Client: Which surface of the cell division protein FtsQ from Haliovirga abyssi does this 82-residue minibinder cover?

The target sequence is: MEKKIYDFLEKSYFTVTNINLSGNTNLTVDIIKKLEKLKGKNIFYIDTKKLELFFNNDIRVEKIKIKKEIPDTIDIEIKERTPYIYINYNKKILIADKNCKIYANYNEYQNFDFIILTISDLKLLRNGYNILELLPQNLKNIVSEIIINEKEPEIILKDGTIFKIDKDVDREKYLIGLKLYKKLKLDGKNIKYIDLRFSDYIVM

The starting design is: MKLSRKEKKELRKLSREEWVKIIKKAFEKAIKEKIKKVLIKVGDLIFNIYFLGDGLFNVRVAGKKSKMVKSPEEFVEELLKQ

This is the structural model for those sequences.
Amino acid sequence: MEKKIYDFLEKSYFTVTNINLSGNTNLTVDIIKKLEKLKGKNIFYIDTKKLELFFNNDIRVEKIKIKKEIPDTIDIEIKERTPYIYINYNKKILIADKNCKIYANYNEYQNFDFIILTISDLKLLRNGYNILELLPQNLKNIVSEIIINEKEPEIILKDGTIFKIDKDVDREKYLIGLKLYKKLKLDGKNIKYIDLRFSDYIVM
Amino acid sequence: MKLSRKEKKELRKLSREEWVKIIKKAFEKAIKEKIKKVLIKVGDLIFNIYFLGDGLFNVRVAGKKSKMVKSPEEFVEELLKQ
């Protein structure tokens, strides 16, 4: 009789009643709903490693860590991926993070000032990121689009100016190209492109 | 800008007047947005529109070379020349 009461109270005592979320306050609603399903379960029967694997299979999730706070609480640190760039591929606009991970489709209700990386083949995605890593931040801020095709890539600035590049253009050439661009714009010159592929920095 | 045959086919699905209405709304939004940029998708066409100030816009179909225009009508004319 008394043991039955203690067994019952221990089962009720160890029922999950609280879920604490941290990390990212703007979680997608269906992720929140999946996490809330932990309520009402016995905390000892929750396999936190299996849950972490389950959520890590969700392409939107960058990081998750689940801890039990005995007797009745689950602490969840979860971070959704942060958008970094648009990918124009196969008549779609996709969204990718800083780690070269495509994880979402374009949402017309969110208007971000991201560079558009236009690629003919997903194999070229890393090539686009390699270019992005070389760009000085103040050049990156005025870039509209990077186009990678079967020929040499081009960078299109927000005003339509084209930087013609190849695989050998390094960060120093980008810095010099940006200085030249700024100088010509201050001088009131109308420029169509700056060619960074050659030592002479051809301008038209 | 040079459009593919499929892109040209998409352009023909709407009248000039319908295109001007759509593009005009996008130009107005680009002026109002803090970032001065609008990306819109109409069918299979993706348009990228930057307001540069002084009534000047840099516009394109994504993946194509851009053009400087001063009005939605001018952009639509450039599209329909194809």
């Amino acid at each position: 009789m008394e043991k039955k009461i203690y067994d019952f109270l221990e089962k009720s005592y160890f029922t999950v009643t609280n879920i604490n979320l941290s990390g990212n306050t703007n979680l997608t609603v269906d992720i929140i709903k999946k996490l809330e399903k932990l309520k009402g379960k016995n905390i000892f029967y929750i396999d936190t490693k299996k849950l972490e694997l389950f959520f890590n299979n969700d392409i939107r999730v960058e990081k998750i860590k689940i801890k039990k706070e005995i007797p009745d609480t689950i602490d969840i640190e979860i971070k959704e991926r942060t958008p970094y760039i648009y990918i124009n591929y196969n008549k779609k606009i996709l969204i990718a993070d800083k780690n070269c991970k495509i994880y979402a489709n374009y949402n017309e209700y969110q208007n971000f000032d991201f560079i558009i990386l236009t690629i003919s083949d997903l194999k070229l995605l890393r090539n686009g990121y390699n270019i992005l890593e070389l760009l000085p931040q103040n050049l990156k801020n005025i870039v509209s689009e990077i186009i990678i095709n079967e020929k040499e890539p081009e960078i299109i600035l927000k005003d339509g100016t084209i930087f013609k590049i190849d695989k050998d253009v390094d960060r120093e050439k980008y810095l010099i190209g940006l200085k030249l661009y700024k100088k010509l714009k201050l001088d009131g010159k109308n420029i169509k492109y700056i060619d960074l592929r050659f030592s002479d920095y051809i301008v038209m | 800008m040079k459009l593919s045959r499929k892109e040209k086919k998409e352009l023909r699905k709407l009248s000039r007047e319908e295109w001007v209405k759509i593009i005009k709304k996008a130009f107005e939004k680009a002026i109002k947005e803090k970032i001065k940029k609008v990306l819109i998708k109409v069918g299979d066409l993706i348009f990228n529109i930057y307001f540069l100030g002084d009534g000047l816009f840099n516009v394109r179909v994504a993946g194509k070379k851009s053009k400087m225009v001063k009005s939605p009508e001018e952009f639509v004319e450039e599209l329909l020349k194809q």

Consultant: It lies across strands and loops, with its own three strands making most of the contacts. The target offers hydrophobic side chains at Y86, I93, Y106 and I116, alongside the polar S144 and the charged K91, D113, E145 and K158. All structures and outcomes here come from computation, and none from experiment.

Client: The first step is I to L at position 40, in the binder's first strand. What happens?

Consultant: The design is expected to be a weaker binder, so the starting sequence stays. I40 only grazes the target's Y106, yet with leucine the complex cannot be placed reliably. So faint a contact does not explain the loss.

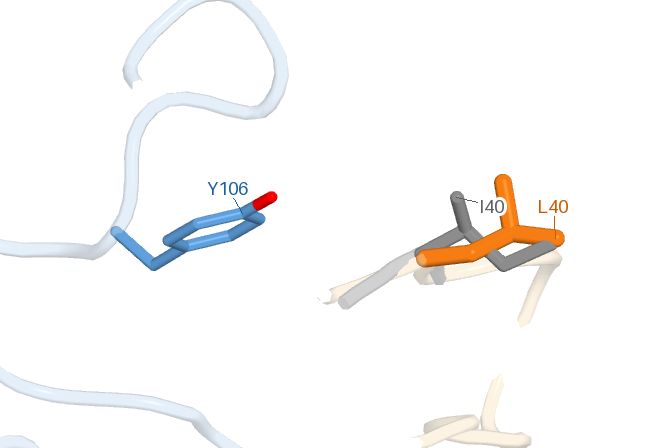
I to L at position 40 near Y106, with the old side chain gray, the new one orange and target residues blue. Only one of the repeated predictions is pictured each time, with dashes for its possible hydrogen bonds; the text goes by what most predictions agree on, which may be fewer bonds.

Client: What about L to I at position 39, I to F at position 46 and A to I at position 62 together?

Consultant: They are predicted to stabilize the complex, and all three carry forward. In the first strand, I39 still rests on the target's Y86 and Y106, but loses leucine's contact with I116 and backbone hydrogen bond to Y106. In the second, F46 reaches K91 and K92 as well as I93. Loop residue 62 goes from brushing N88 and E145 to packing against N88, I93 and I116. Added hydrophobic contact may help, but no single mutation can take the credit.

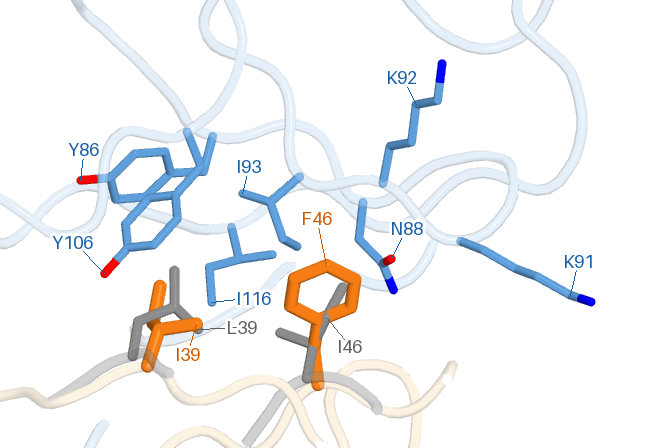
L to I at position 39 and I to F at position 46, with target residues including Y86, K91, I93 and Y106.

Client: And V to L at position 38, in the first strand?

Consultant: It is about level by the score, so valine stays. Both side chains make only glancing contact with the target's N111, which suggests the extra carbon has little to do.

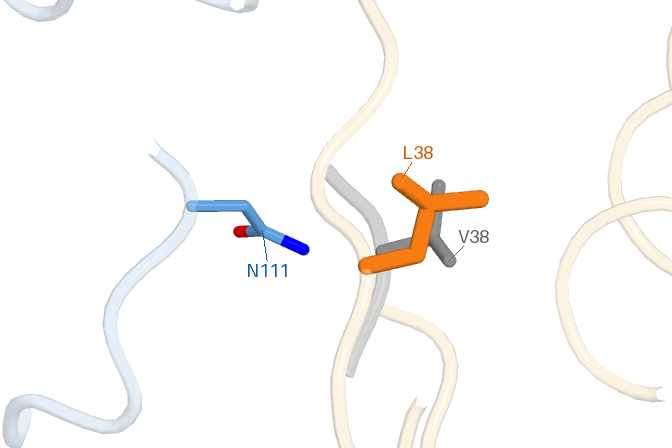
V to L at position 38 beside the target's N111.

Client: How does Y to E at position 50, in the second strand, fare?

Consultant: This design is expected to be a stronger binder and becomes the best design so far. Tyrosine lies against the target's K158, whereas glutamate hydrogen bonds to S144. That bond, and perhaps the nearby lysine's positive charge, may outweigh having the negative D113 close by. Neighboring contacts also rearrange, so the cause is uncertain.

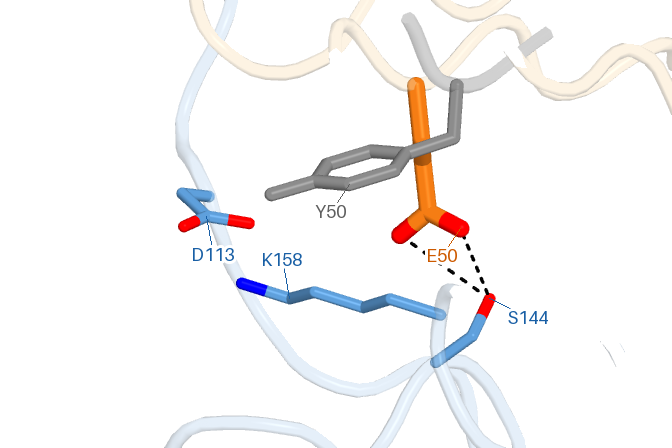
Y to E at position 50 among the target's D113, S144 and K158.

Client: Suppose the charge is reversed, with E to K at position 50?

Consultant: That is predicted to destabilize the complex severely, and E50 remains. Lysine might seem a natural partner for the target's D113, but no trustworthy binding arrangement emerges. Giving up glutamate's bond to S144 and bringing a positive charge near K158 are plausible reasons.

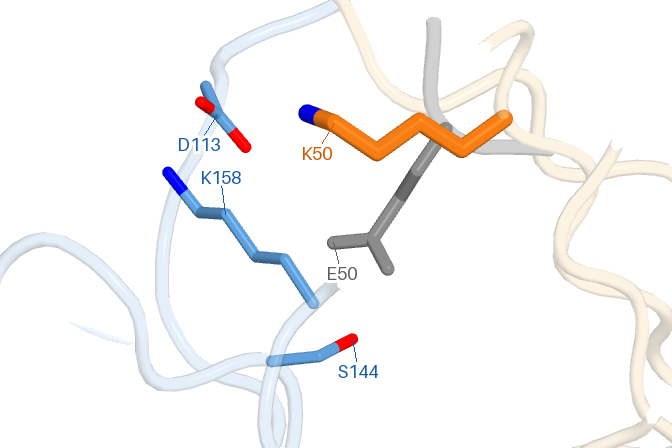
E to K at position 50, with the target's D113, S144 and K158.

Client: What does K to E at position 37, in the first strand, do?

Consultant: The result is far inferior by the score and is dropped. K37 lies along the target's D113 and hydrogen bonds to the backbone of F114. Glutamate loses that bond and sets one negative charge beside another. Its carboxylate cannot donate a hydrogen bond as lysine does, so it probably suits this spot poorly on both counts.

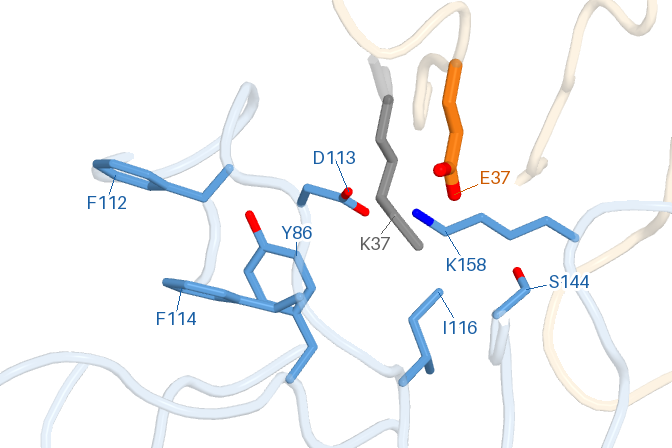
K to E at position 37, with target residues including D113, F114, I116 and S144.

Client: What follows from I to F at position 62?

Consultant: A much weaker binder is expected, so isoleucine stays. I62 fits against the target's N88 and I116, while the phenylalanine version has no dependable docked structure. The rigid ring may be too bulky for the space.

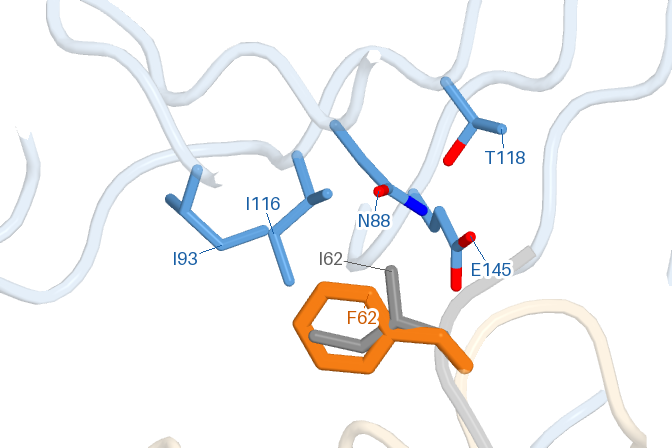
I to F at position 62 near the target's N88, I93, I116 and E145.

Client: And D to E at position 44, in a binder loop?

Consultant: Predicted stability is essentially unchanged, and D44 is retained. Either acid lies against the target's K91 and forms a salt bridge with it, so the flexible lysine apparently accommodates both lengths.

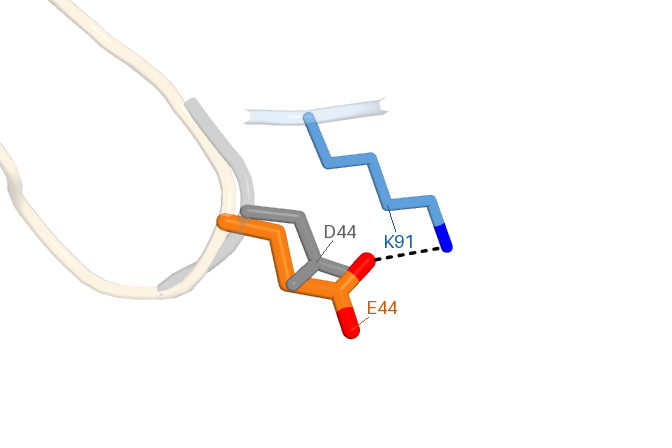
D to E at position 44 beside the target's K91.

Client: Where does F to G at position 46 lead?

Consultant: To a design that is superior by the score, now the best design so far. The ring's packing on the target's K91, K92 and I93 goes, leaving a faint touch on I93. Meanwhile the binder's K37 gains hydrogen bonds to the side chain and backbone of S144, and I39 reaches I116. Removing bulk may let the strands settle more favorably. Phenylalanine, although part of an earlier gain, is evidently dispensable.

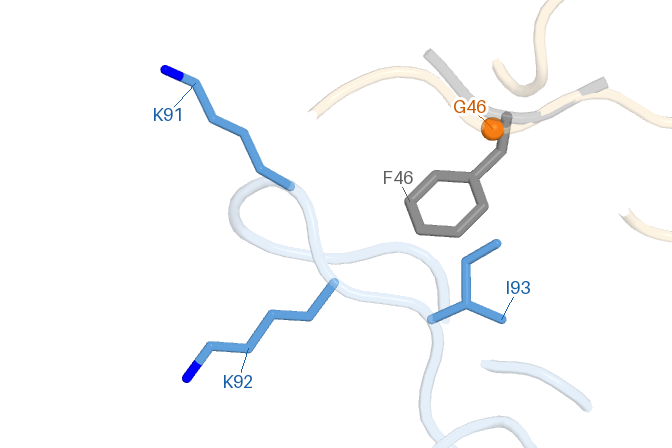
F to G at position 46, with the target's K91, K92 and I93.

Client: What of K to E at position 6, in the binder's first helix?

Consultant: The score is much the same, so K6 stays. A like-charge pairing with the target's K91 becomes a salt bridge, which looks attractive but brings no clear benefit. Water may screen the charges here.

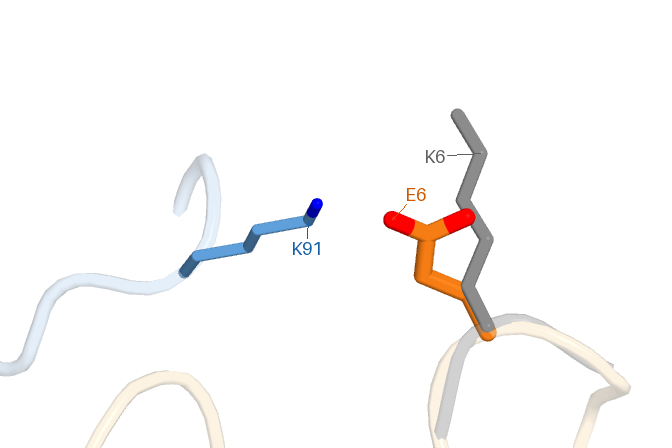
K to E at position 6 near the target's K91.

Client: How about M in place of isoleucine, I to M at position 62?

Consultant: It is predicted to destabilize the complex and is not kept. Methionine preserves the packing on the target's N88 and I116 and adds I93, so the contacts alone do not explain the decline. The stiffer, branched isoleucine may simply fit better.

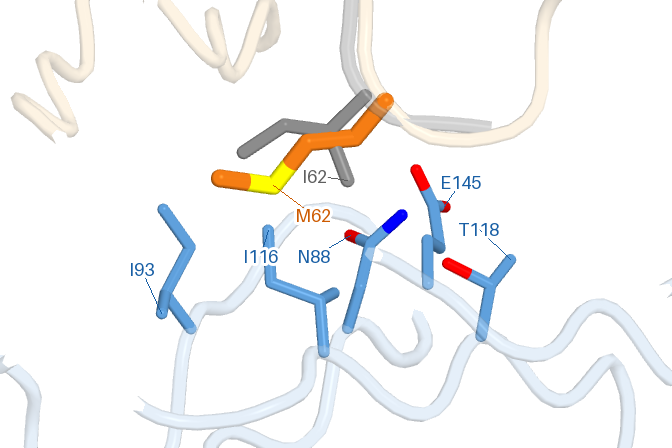
I to M at position 62 among the target's N88, I93 and I116.

Client: And the next loop residue, G to H at position 63?

Consultant: Histidine is far inferior by the score, so glycine remains. The backbone of G63 hydrogen bonds to the target's E145, and with histidine the binder's placement becomes uncertain. The loop may need glycine's small size or backbone freedom to approach so closely.

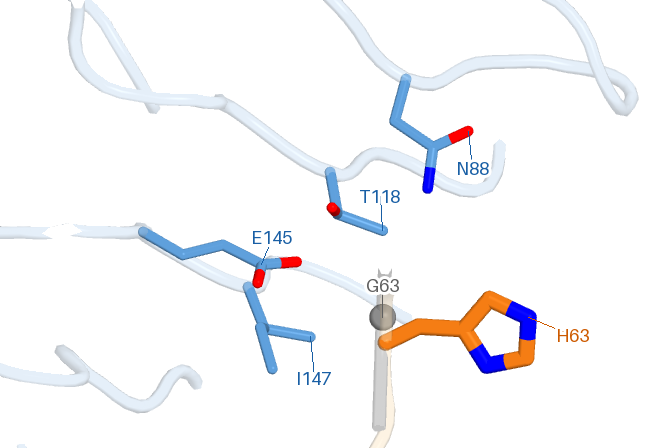
G to H at position 63, with the target's N88, T118, E145 and I147.

Client: What comes of combining I to N at position 39, K to R at position 65 and S to A at position 66?

Consultant: This variant is expected to be a much weaker binder, and none of the mutations is kept. Beforehand, I39 packs against the target's Y86, Y106 and I116, with its backbone bonded to Y106. In the loop, K65 rests on I162, and S66 skims I156 and G160. Afterwards there is no credible complex to inspect. A polar asparagine on a hydrophobic patch is a likely culprit, but the three effects cannot be separated.

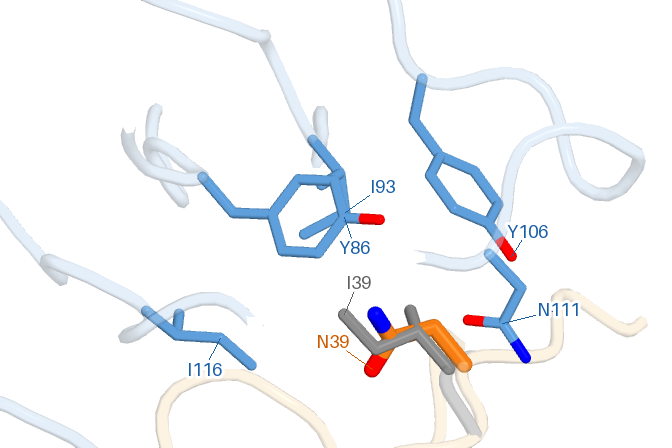
I to N at position 39 near the target's Y86, Y106 and I116.

Client: How does K to I at position 64, in that loop, compare?

Consultant: It is inferior by the score, and K64 stays. One marginal contact, with the target's I156, gives way to another, with I147. The binder's K37 also loses both hydrogen bonds to S144, which may matter more than the local change.

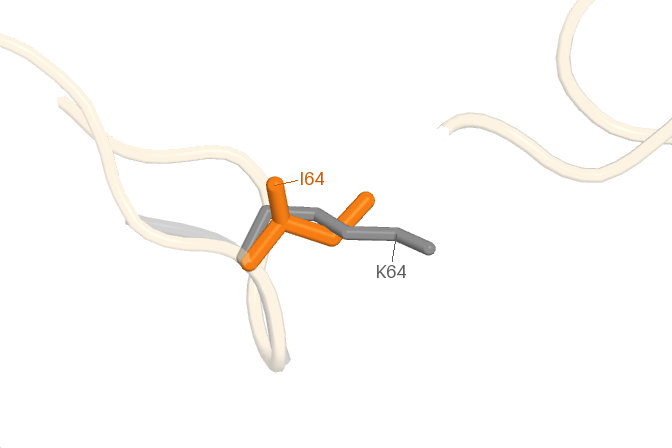
K to I at position 64, with no target residue close enough to be drawn.

Client: What about E to D at position 50, N to L at position 58 and I to A at position 62?

Consultant: Together they are predicted to destabilize the complex greatly, leaving no reliable binding geometry, and all are discarded. Aspartate may be too short to match E50's contacts with the target's S144 and K158. In the third strand, leucine's side chain cannot hydrogen bond, whereas N58 bonds to the backbone of K158. Alanine offers less to pack against N88 and I116. Any of these could contribute.

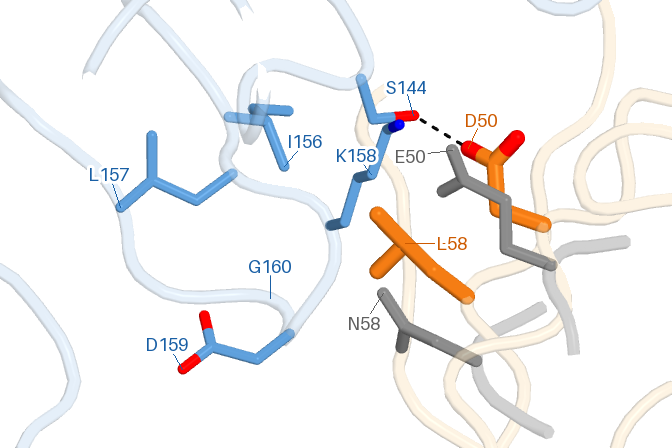
N to L at position 58 and E to D at position 50, with target residues including S144, K158 and D159.

Client: Which design is best overall?

Consultant: The one carrying L to I at position 39, I to G at position 46, Y to E at position 50 and A to I at position 62. It is expected to be a far stronger binder than the starting design, and its interface is predicted with confidence.

Its sequence is: MKLSRKEKKELRKLSREEWVKIIKKAFEKAIKEKIKKVIIKVGDLGFNIEFLGDGLFNVRVIGKKSKMVKSPEEFVEELLKQ

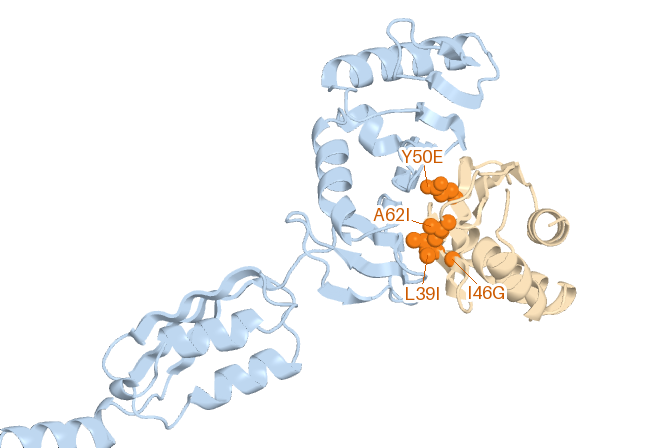
The whole final complex, with the target pale blue, the binder pale orange and side chains that differ from the start as orange spheres.

Client: So what does this target want from a binder?

Consultant: The predictions favor aliphatic side chains at binder position 39, against the target's Y86, Y106 and I116, and at position 62, against N88 and I116, where isoleucine does better than methionine or phenylalanine. They favor glycine over phenylalanine at 46, and glycine at 63 for the backbone bond to E145.

Around the target's S144, they favor lysine at 37 and glutamate at 50. The binder's R60 also bonds to S144 and forms a salt bridge with E145, while N58 holds the backbone of K158, though neither is varied alone. Either acid at 44 serves for K91, and the mutations at 6 and 38 make little difference.

The predictions argue against reversing the charge at 37 or 50, putting rings at 62 or 63, and probably placing a polar side chain at 39. They also caution against leucine at 40 and isoleucine at 64, even though those positions hardly meet the target.